# Designing a two-helix binder for a Spirosoma DUF3106 protein

Let's begin with the target, a DUF3106 domain-containing protein from *Spirosoma*. The sequence used here may be one domain of it.

Target sequence: MKFIRQFSFLAVLVAGPLLMAANSGDVMTELGIEEPKLRQDVLLNLREPRWFFFNPTNSMRQAVRQLPGSARATTVRTLAKAVRAYVESSSFKQTWLQDLRTYYPYDETYTDEYIAKKKQADQAEKSVAQGQFSAQMGAMDQSFSLMDPAMLKMAAQAQLSQEEQELAALSGSARTTRAQHVASLKKMMILPPAEFKKQYLASLKQQMQASMNQSANEPERDKDRLSEERKRKAEFDAHSDFGPLLKQRLQAFITLSETVDFDARLAPMGRKQEFANPVYQRKPAEWKFLYRLGKEPVTEARLFAKQWLADLH

The binder was a 63-residue miniprotein made of two helices joined by a short loop.

Starting binder: MARKRRRRRRRRRRRRRSFDNNKRIIRILKILLKVAEEYDGEKFYELIEVLLKWFKIFRRLSR

Modelled complex:
């Protein structure tokens, strides 16, 4: 079993760069730690808790093991200060929100103002169309009065043929409604010519007016789209505050660190060392990493985490 | 919640019904336009063309 497979919050780099950055800036260079890696690891591990805050390389782990326990503790405190300073910075907050947009996207331009302006434009267009339609409906009786009933019956027969063809493809209530229209049209067609003309025109006017009245409603697609974008924004906002995640990570580290038995004995197993106690052999990699880091640096990290957690309350 | 889902389904159904009704009216008006082309009725043809224009607008806005 490997004692260290994965990366640590406050591990090797709790050791390095920020004592030197605080005093000289050389600790990061000495351990081979680049600022971009520190920042990336902090972001990724806070978002998805796979390790502590920083992911040390094997060479970094080896370098820290060469330090005395007191130097490890000082290094731990320096790195913890850097991690905290970064997490609390406006730069991190901006980076967090920018990265969050890739997981919880929303359209900033789809606002209440945009919808209100579009609604006004659509209403203006509808109002013009309704006014002109109403004027034309008033003229419809006169225009139809000039038309030969035989020509209107030709149109009605063509309409009936098309409606029957479409009826065959309909189901449910749509089919029932269309069948009623078809039956009504058939009844009209057996009427005397003048009566057919009157009833056909009245039916057509009623159908057009009903369709226009249904079209007078606010655009349903814009309302649905606004509702969807508001939900996406709410999802983004629900994750935008990393504070609860940070508190959770700090508490999890504190709790884990208190379970480490630093007096646990190792025994040789070929070229590797294994815990003599089988229970410890089954501990998670995080626990084993803290054991190897040592009591003094882990105690320092725990005290730092406790203070940081208290300051967040 | 069930109420929010029912409201969304009702809105989609209303848009679909409005679009389908407008499409049906447009087809009827096209039949009338075709008959008007064979009948010497310039004012009747113009009326149907104007009505057709407005129902195409109503269909677009209901989409």
């Amino acid at each position: 079993m490997k004692f260290i497979r994965q990366f640590s919050f406050l591990a090797v780099l709790v050791a390095g760069p920020l004592l030197m950055a605080a005093n000289s800036g050389d600790v990061m260079t000495e351990l081979g730690i680049e600022e971009p890696k520190l920042r990336q690891d902090v972001l990724l591990n806070l978002r998805e808790p796979r390790w502590f805050f920083f992911n040390p390389t094997n060479s970094m782990r080896q370098a820290v093991r060469q330090l005395p326990g007191s130097a490890r503790a000082t290094t731990v405190r320096t790195l913890a200060k850097a991690v905290r300073a970064y997490v609390e910075s406006s730069s991190f907050k901006q980076t967090w929100l920018q990265d969050l947009r890739t997981y919880y996207p929303y359209d900033e331009t789809y606002t209440d103002e945009y919808i209100a302006k579009k609604k006004q434009a659509d209403q203006a267009e509808k109002s013009v169309a309704q006014g002109q339609f109403s004027a034309q409906m008033g003229a419809m009786d006169q225009s139809f009065s000039l038309m030969d009933p035989a020509m209107l019956k030709m149109a009605a027969q063509a309409q009936l043929s098309q409606e029957e063809q479409e009826l065959a493809a309909l189901s449910g209530s749509a089919r029932t409604t269309r069948a009623q229209h078809v039956a009504s049209l058939k009844k009209m067609m057996i009427l005397p010519p003048a009566e057919f003309k009157k009833q056909y025109l009245a039916s057509l006017k009623q159908q057009m007016q009903a369709s226009m009245n249904q079209s007078a409603n606010e655009p349903e697609r814009d309302k649905d789209r606004l509702s969807e974008e508001r939900k996406r924004k709410a999802e983004f906002d629900a994750h935008s505050d990393f504070g609860p995640l940070l508190k959770q990570r700090l508490q999890a580290f504190i709790t884990l660190s208190e379970t480490v038995d630093f007096d646990a004995r190792l025994a040789p197993m070929g070229r590797k060392q294994e815990f003599a106690n089988p229970v410890y052999q089954r501990k998670p990699a995080e626990w084993k990493f803290l054991y190897r880091l040592g009591k003094e640096p882990v105690t320092e990290a725990r005290l730092f985490a406790k203070q940081w957690l208290a300051d967040l309350h | 919640m069930a109420r929010k889902r029912r409201r969304r389904r009702r809105r989609r159904r209303r848009r679909r019904r409005s679009f389908d009704n407008n499409k049906r009216i447009i087809r009827i008006l096209k039949i009338l336009l075709k008959v008007a082309e064979e009948y010497d009725g310039e004012k009747f043809y113009e009326l149907i063309e104007v009505l057709l224009k407005w129902f195409k607008i109503f269909r677009r806005l209901s989409r």

The site is a broad, mostly helical surface. Its greasy part includes the target's F133, M140, F144, M147, M151, A155, M208 and M212. Around that lie charged residues, among them E125, E163, E166, E218 and D224, which are acidic, and R178 and R221, which are basic. In the starting model, the binder's helix 1 set arginines against several of those acids and I25, I31 and V35 against greasier ground. Helix 2 supplied F44, L47, L51, W54, F55 and F58.

All the structures were modelled, and changes in binding were judged by a structure prediction model's rating of the interface, never at the bench.

Each candidate below was compared with the template, meaning the best design up to that point.

## V35→F + Y39→V + L47→N + L51→F

This four-mutation candidate was computed to be strongly unfavorable, so the template stayed as it was. In the template, V35 and Y39 on helix 1 both sat against the target's M151, with V35 also reaching A155. On helix 2, L47 lay against Q136 and M140, and L51 against F133 and M208. The model could not settle on a placement for the candidate, so there were no new contacts to read. One plausible contributor was L47→N, which set a polar side chain beside greasy M140, but the four changes cannot be separated.

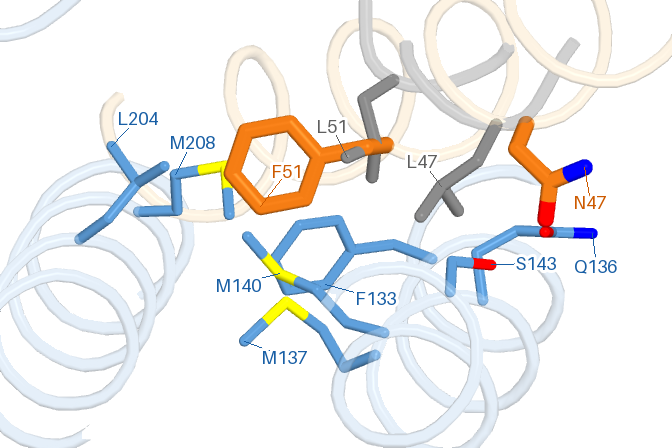
L51→F and L47→N near the target's F133, Q136, M140 and M208, with the variant laid onto the earlier pose; old side chains are gray, new ones orange and target residues blue. Dashes in these pictures mark polar contacts in a single prediction; some don't hold up in repeat predictions, and the text doesn't count them.

## N22→D + I25→V

Strongly unfavorable was the computed verdict on this helix 1 pair, and the template was kept. N22 had hydrogen-bonded to the target's S211 and S215, while I25 had rested against Q207 and M208. Again the model gave no dependable placement. I25→V trimmed hydrophobic bulk next to M208, which may have hurt, though N22→D changed charge at the same time.

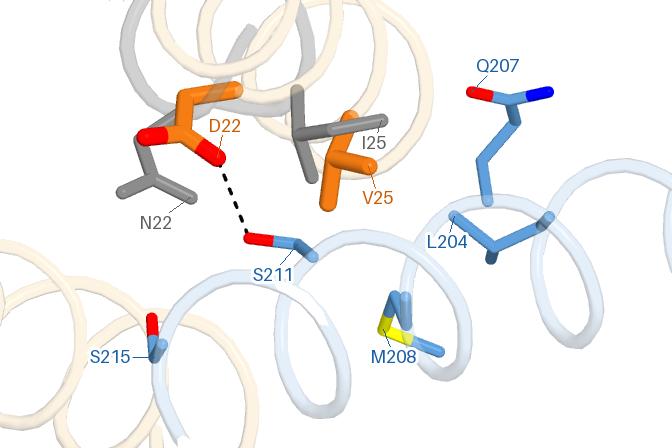
I25→V and N22→D beside the target's Q207, M208, S211 and S215.

## R24→H + F44→L

The pair R24→H and F44→L was computed to be unfavorable, and the template did not change. R24, on helix 1, had formed a salt bridge with the target's E163 and a hydrogen bond to Q207, while lying close to R178, a like charge. H24 kept only H181, by contact and a hydrogen bond. On helix 2, L44 still met S143, F144 and M147, just as F44 had. The lost salt bridge at 24 is therefore the likelier cause, although the whole pose also shifted and S18 and N21 lost their hydrogen bonds.

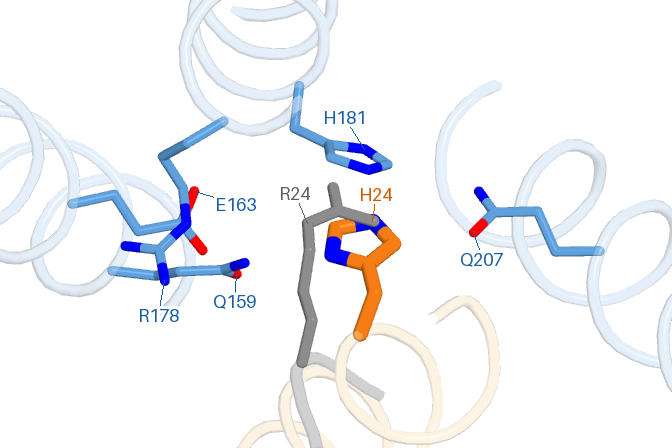
R24→H near the target's E163, R178, H181 and Q207.

## R11→K + R24→Y

Here too the computed change was unfavorable, and the template remained in place. R11, near the start of helix 1, had paired with the target's D224; K11 found no steady partner. Y24 still lay against E163 and H181 but lost the salt bridge to E163 and the hydrogen bond to Q207. Tyrosine carries no charge to pair with E163, which probably contributed. The pose shifted as well, and I28 exchanged Q159 for Y200 and L204.

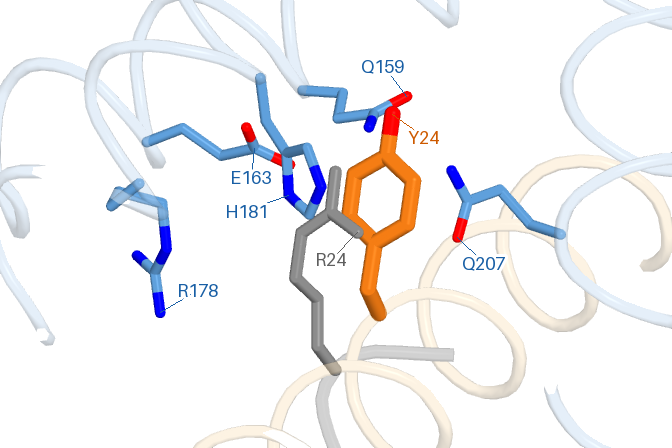
R24→Y near the target's E163, R178, H181 and Q207.

## R11→K + I25→T + L29→I + L47→A

Taken together, these four mutations were computed to be strongly unfavorable, and the template was retained. The positions at stake were R11 with its salt bridge to D224, I25 against Q207 and M208, L29 just grazing M208, and L47 against Q136 and M140. No trustworthy pose emerged. A likely factor was lost hydrophobic surface, since threonine is more polar than isoleucine and alanine is much smaller than leucine. How much each mutation cost is unknown.

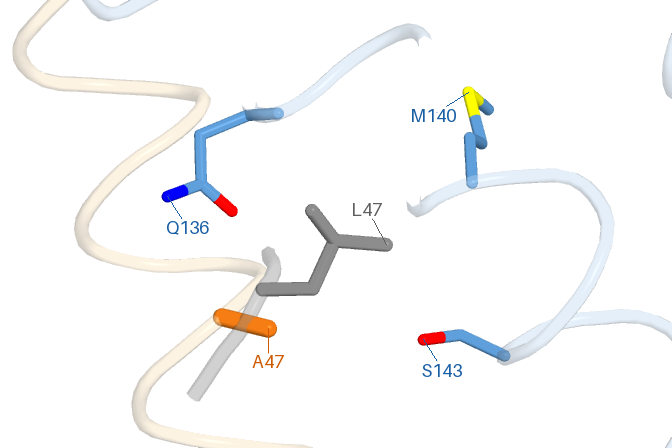
L47→A near the target's Q136, M140 and S143, with the variant laid onto the earlier pose.

## I25→S + Y39→I

This candidate, with both mutations on helix 1, was computed to be strongly unfavorable; the template carried on unchanged. I25 had covered Q207 and M208, and Y39, near the end of the helix, had covered M151. The model did not place the candidate reliably. Serine is small and polar, a poor replacement for isoleucine beside a methionine, and that may explain part of the loss. Y39→I kept a greasy side chain but gave up the aromatic ring, so its share is unclear.

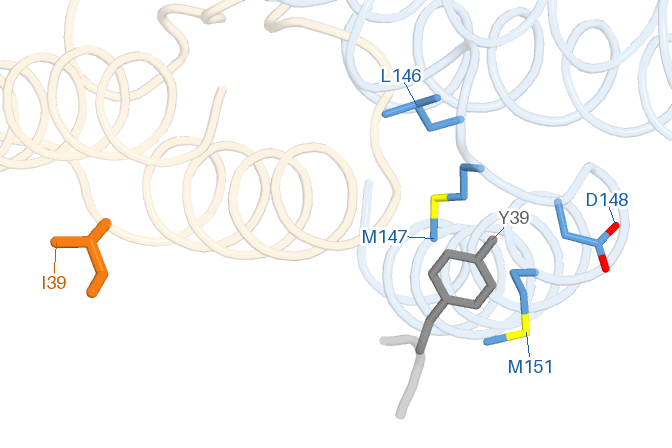
Y39→I near the target's L146, M147, D148 and M151, with the variant laid onto the earlier pose.

## L29→H + F55→M

For L29→H with F55→M, the computed result was strongly unfavorable, and the template held. L29 had made only light contact with the target's M208. F55, on helix 2, had lain against both F133 and M208. With no settled pose, the new contacts are unknown. Losing the aromatic ring that faced F133 is a reasonable suspect, but the histidine at 29 could also have done harm.

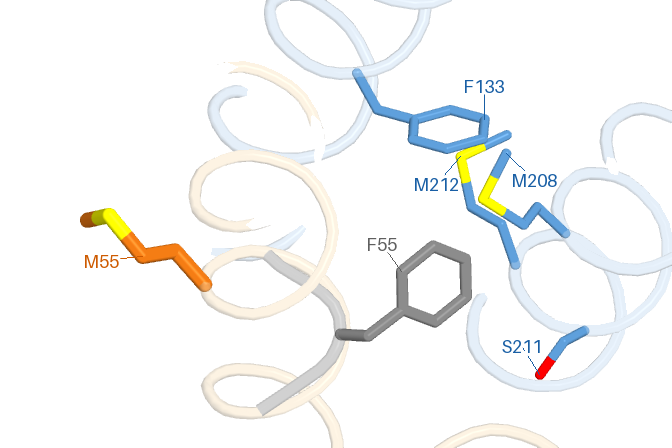
F55→M near the target's F133, M208, S211 and M212, with the variant laid onto the earlier pose.

## S18→H + L29→W

S18→H and L29→W, both on helix 1, were computed to be strongly unfavorable in combination, leaving the template as before. H18 still touched Q214 and S215 but lost the hydrogen bond S18 had made to S215. W29 lay more fully against M208 than L29 had. Elsewhere the pose shifted: F44 lost F144 and M147, while W54 and L61 gained contacts. Tryptophan's bulk may have forced that shift, but the contacts alone do not account for so large a drop.

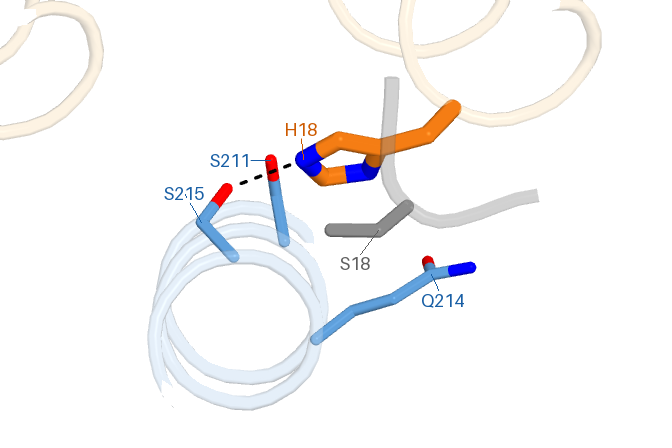
S18→H near the target's S211, Q214 and S215.

## V50→M + W54→F

These two helix 2 mutations were computed to be favorable, and the candidate became the new template. M50 kept V50's contact with the target's Q136. W54 had rested on A129 and Q132; F54 kept Q132 and added F133 and Q136, while the neighboring I57 picked up A129. The one loss was S18's hydrogen bond to S215. An aromatic ring meeting the target's own F133 may have helped, though V50→M came along with it.

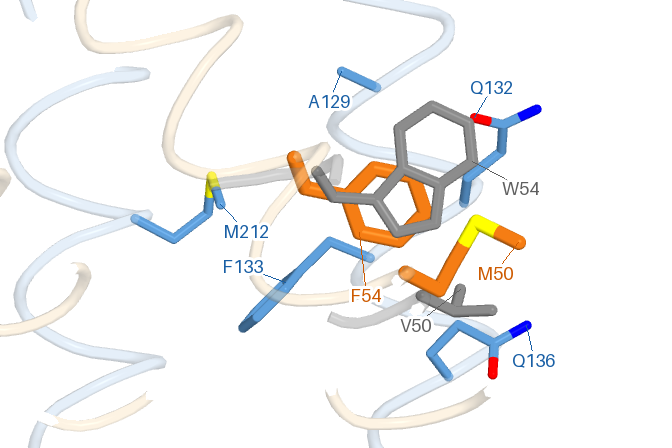
W54→F and V50→M near the target's A129, Q132, F133 and Q136.

## K4→N + L47→F + F54→N + F55→L

Against the new template, this set was computed to be unfavorable and was not carried forward. Position 4 had no steady contact before or after. F47 kept Q136 and M140 and added S143 and F144. N54 touched A129 and hydrogen-bonded to Q136, but lost F133 and Q132. L55 kept F133 and gave up M208, S211 and M212. Losing two aromatic side chains from this greasy stretch probably outweighed the extra reach at 47, though no single mutation was isolated.

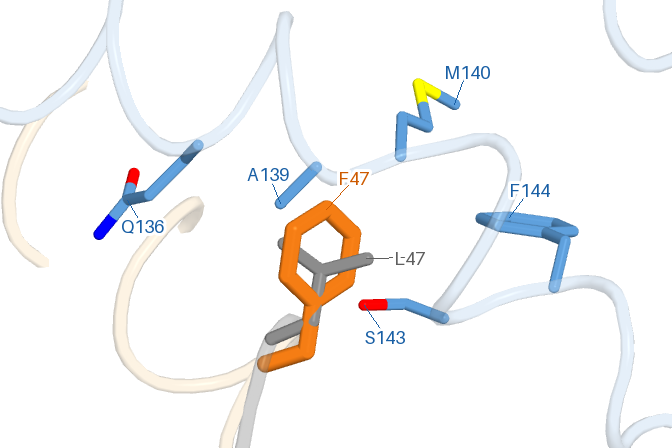
L47→F near the target's Q136, M140, S143 and F144.

## S18→I + F44→L

With S18→I and F44→L, the change was computed to be favorable, and both mutations entered the template. S18 had only brushed the target's Q214, S215 and E218, whereas I18 lay firmly against all three. L44 held the same neighbors as F44: S143, F144 and M147. Nearby, R14 and R15 gained salt bridges with E218, while N21 lost its hydrogen bond to Q214. The larger side chain at 18 plausibly buried more surface, but F44→L may have contributed.

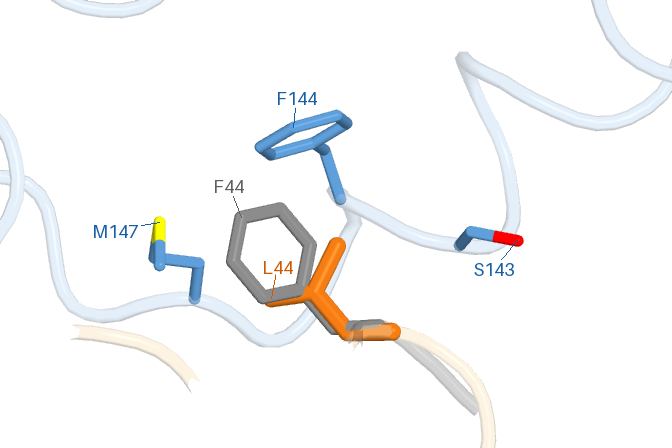
F44→L near the target's S143, F144 and M147.

## D40→G + K43→E

Computed to be neutral, this pair left the template where it was. D40 sat in the loop between the helices and K43 at the start of helix 2, and neither had a steady target contact. G40 came to graze M147; E43 still touched nothing. N22 lost its hydrogen bonds to S211 and S215, and L61 gained E125. A small effect fits two positions that stood largely clear of the target.

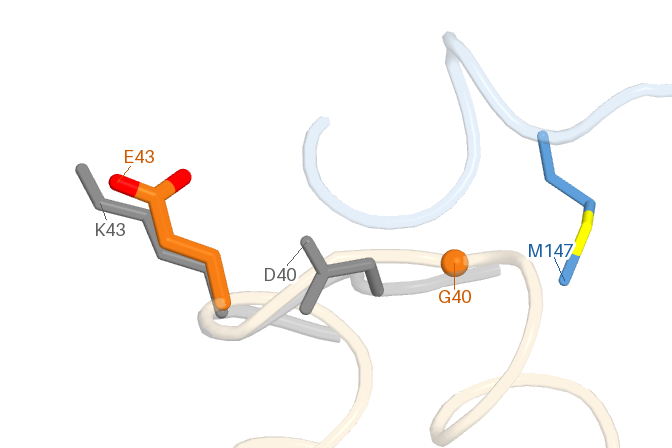
D40→G and K43→E near the target's M147, with the old binder laid onto the new pose.

## N22→Y + I57→R

The prediction for N22→Y with I57→R was strongly unfavorable, so the template stood. Locally, the contacts looked richer. Y22 lay against the target's S211 and S215 and hydrogen-bonded to both, and R57 kept E125 and added A129. Yet I18 and F58 lost S215, and L29 lost M208. Tyrosine's size may have crowded those neighbors, although the contacts do not explain the scale of the loss.

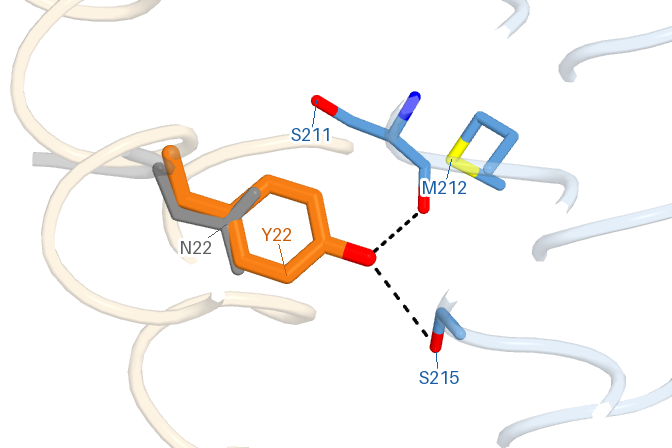
N22→Y near the target's S211, M212 and S215.

## R27→K + L32→I + K43→E + S62→L

This group was computed to be favorable, and all four mutations joined the template. On helix 1, K27 kept R27's salt bridge with the target's E166 and its contact with Q162. L32 had lightly touched L152, A155, Y200 and L204; I32 lay against F144 instead. On helix 2, E43 only grazed S143, while L62 covered S215 and E218, where S62 had no steady contact. Extra hydrophobic surface at 62 may have helped, but the gain belongs to the group. It came even as N22 lost its hydrogen bonds.

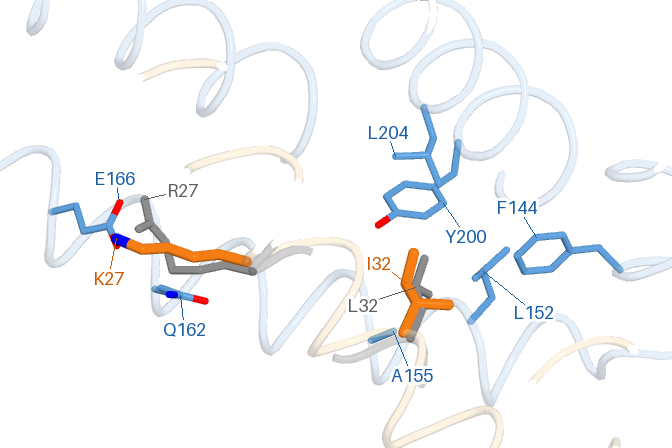
R27→K and L32→I near the target's F144, A155, Q162, E166 and L204.

## L29→I + L61→F

L29→I with L61→F was computed to be strongly unfavorable, and the template was left alone. I29 only skimmed M208, where L29 had lain firmly. F61 gave up D122, kept K126 and gained A129, M212, S215 and A216. The pose shifted, and R11 lost its salt bridge with D224, K27 its contact with Q162 and I32 its contact with F144. The bulkier ring at 61 may have driven that shift, though L29→I could share the blame.

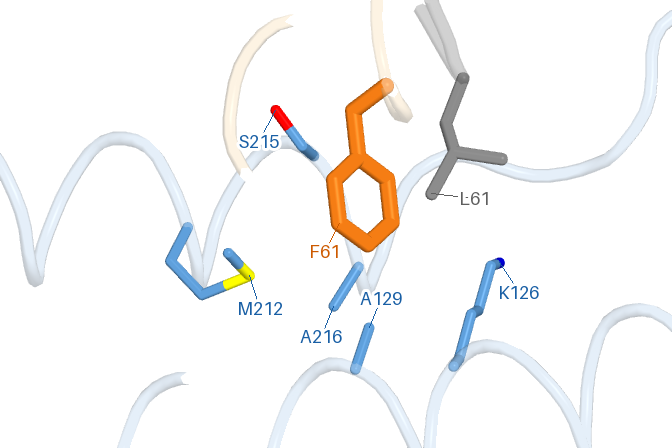
L61→F near the target's K126, A129, M212, S215 and A216, with the old binder laid onto the new pose.

## R15→F + N22→F + L29→E + F54→L

This candidate was computed to be strongly unfavorable, and the template was not replaced. R15 had formed a salt bridge with E218 and a hydrogen bond to the backbone of P219. N22 had skimmed S211 and S215, L29 had covered M208, and F54 had met A129, Q132, F133 and Q136. The model found no reliable placement. Putting a charged glutamate against greasy M208 was probably costly, but the other three mutations cannot be cleared.

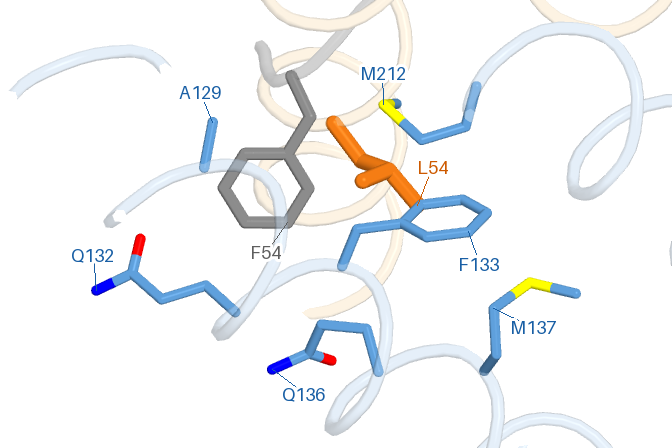
F54→L near the target's A129, Q132, F133 and Q136, with the variant laid onto the earlier pose.

## The final design

The best design overall was the template set by R27→K + L32→I + K43→E + S62→L, which also carried V50→M, W54→F, S18→I and F44→L. Relative to the starting binder, it was computed to be strongly favorable.

Final binder: MARKRRRRRRRRRRRRRIFDNNKRIIKILKIILKVAEEYDGEELYELIEMLLKFFKIFRRLLR

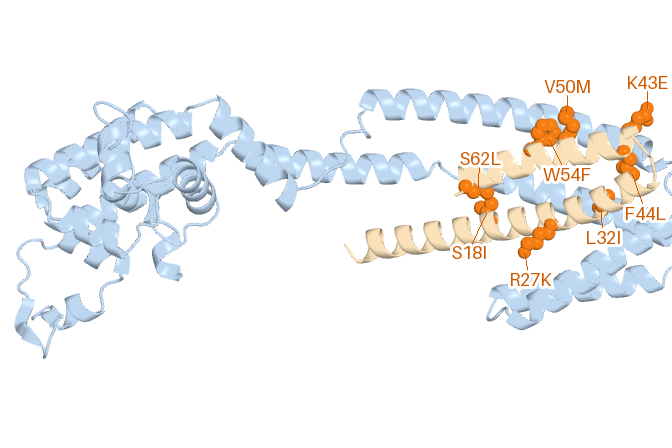
The whole final complex, with the target in pale blue, the binder in pale orange and the side chains that differ from the start as orange spheres.

## What this target wants from a binder

The predictions favor a greasy core along both binder helices. Facing the target's M208, they favor isoleucine at 25 and leucine at 29: valine, threonine and serine at 25, and isoleucine, histidine, tryptophan and glutamate at 29, all appeared only in unfavorable candidates. On helix 2, leucine at 47 and phenylalanine at 55 have similar support. Phenylalanine suited position 54, where asparagine and leucine appeared only in losing sets. Position 44 accepted leucine, and isoleucine at 18 and leucine at 62 came in with favorable groups.

Around that core, the predictions favor positive charge facing the target's acids: arginine at 24 for E163, at 15 for E218 and at 11 for D224, with lysine sufficient at 27 for E166. The evidence is firmest at 24, where both replacements lost the salt bridge.

What to avoid is polar, charged or undersized side chains against M208, M140 and F133, and added bulk where it might shift the pose, as at 29 or 61. Position 22 is less clear. Its replacements all sat in losing candidates, yet its hydrogen bonds vanished in a favorable one. Positions 40 and 43 looked tolerant.

Every candidate combined mutations, so these preferences remain inferences, best tested one change at a time.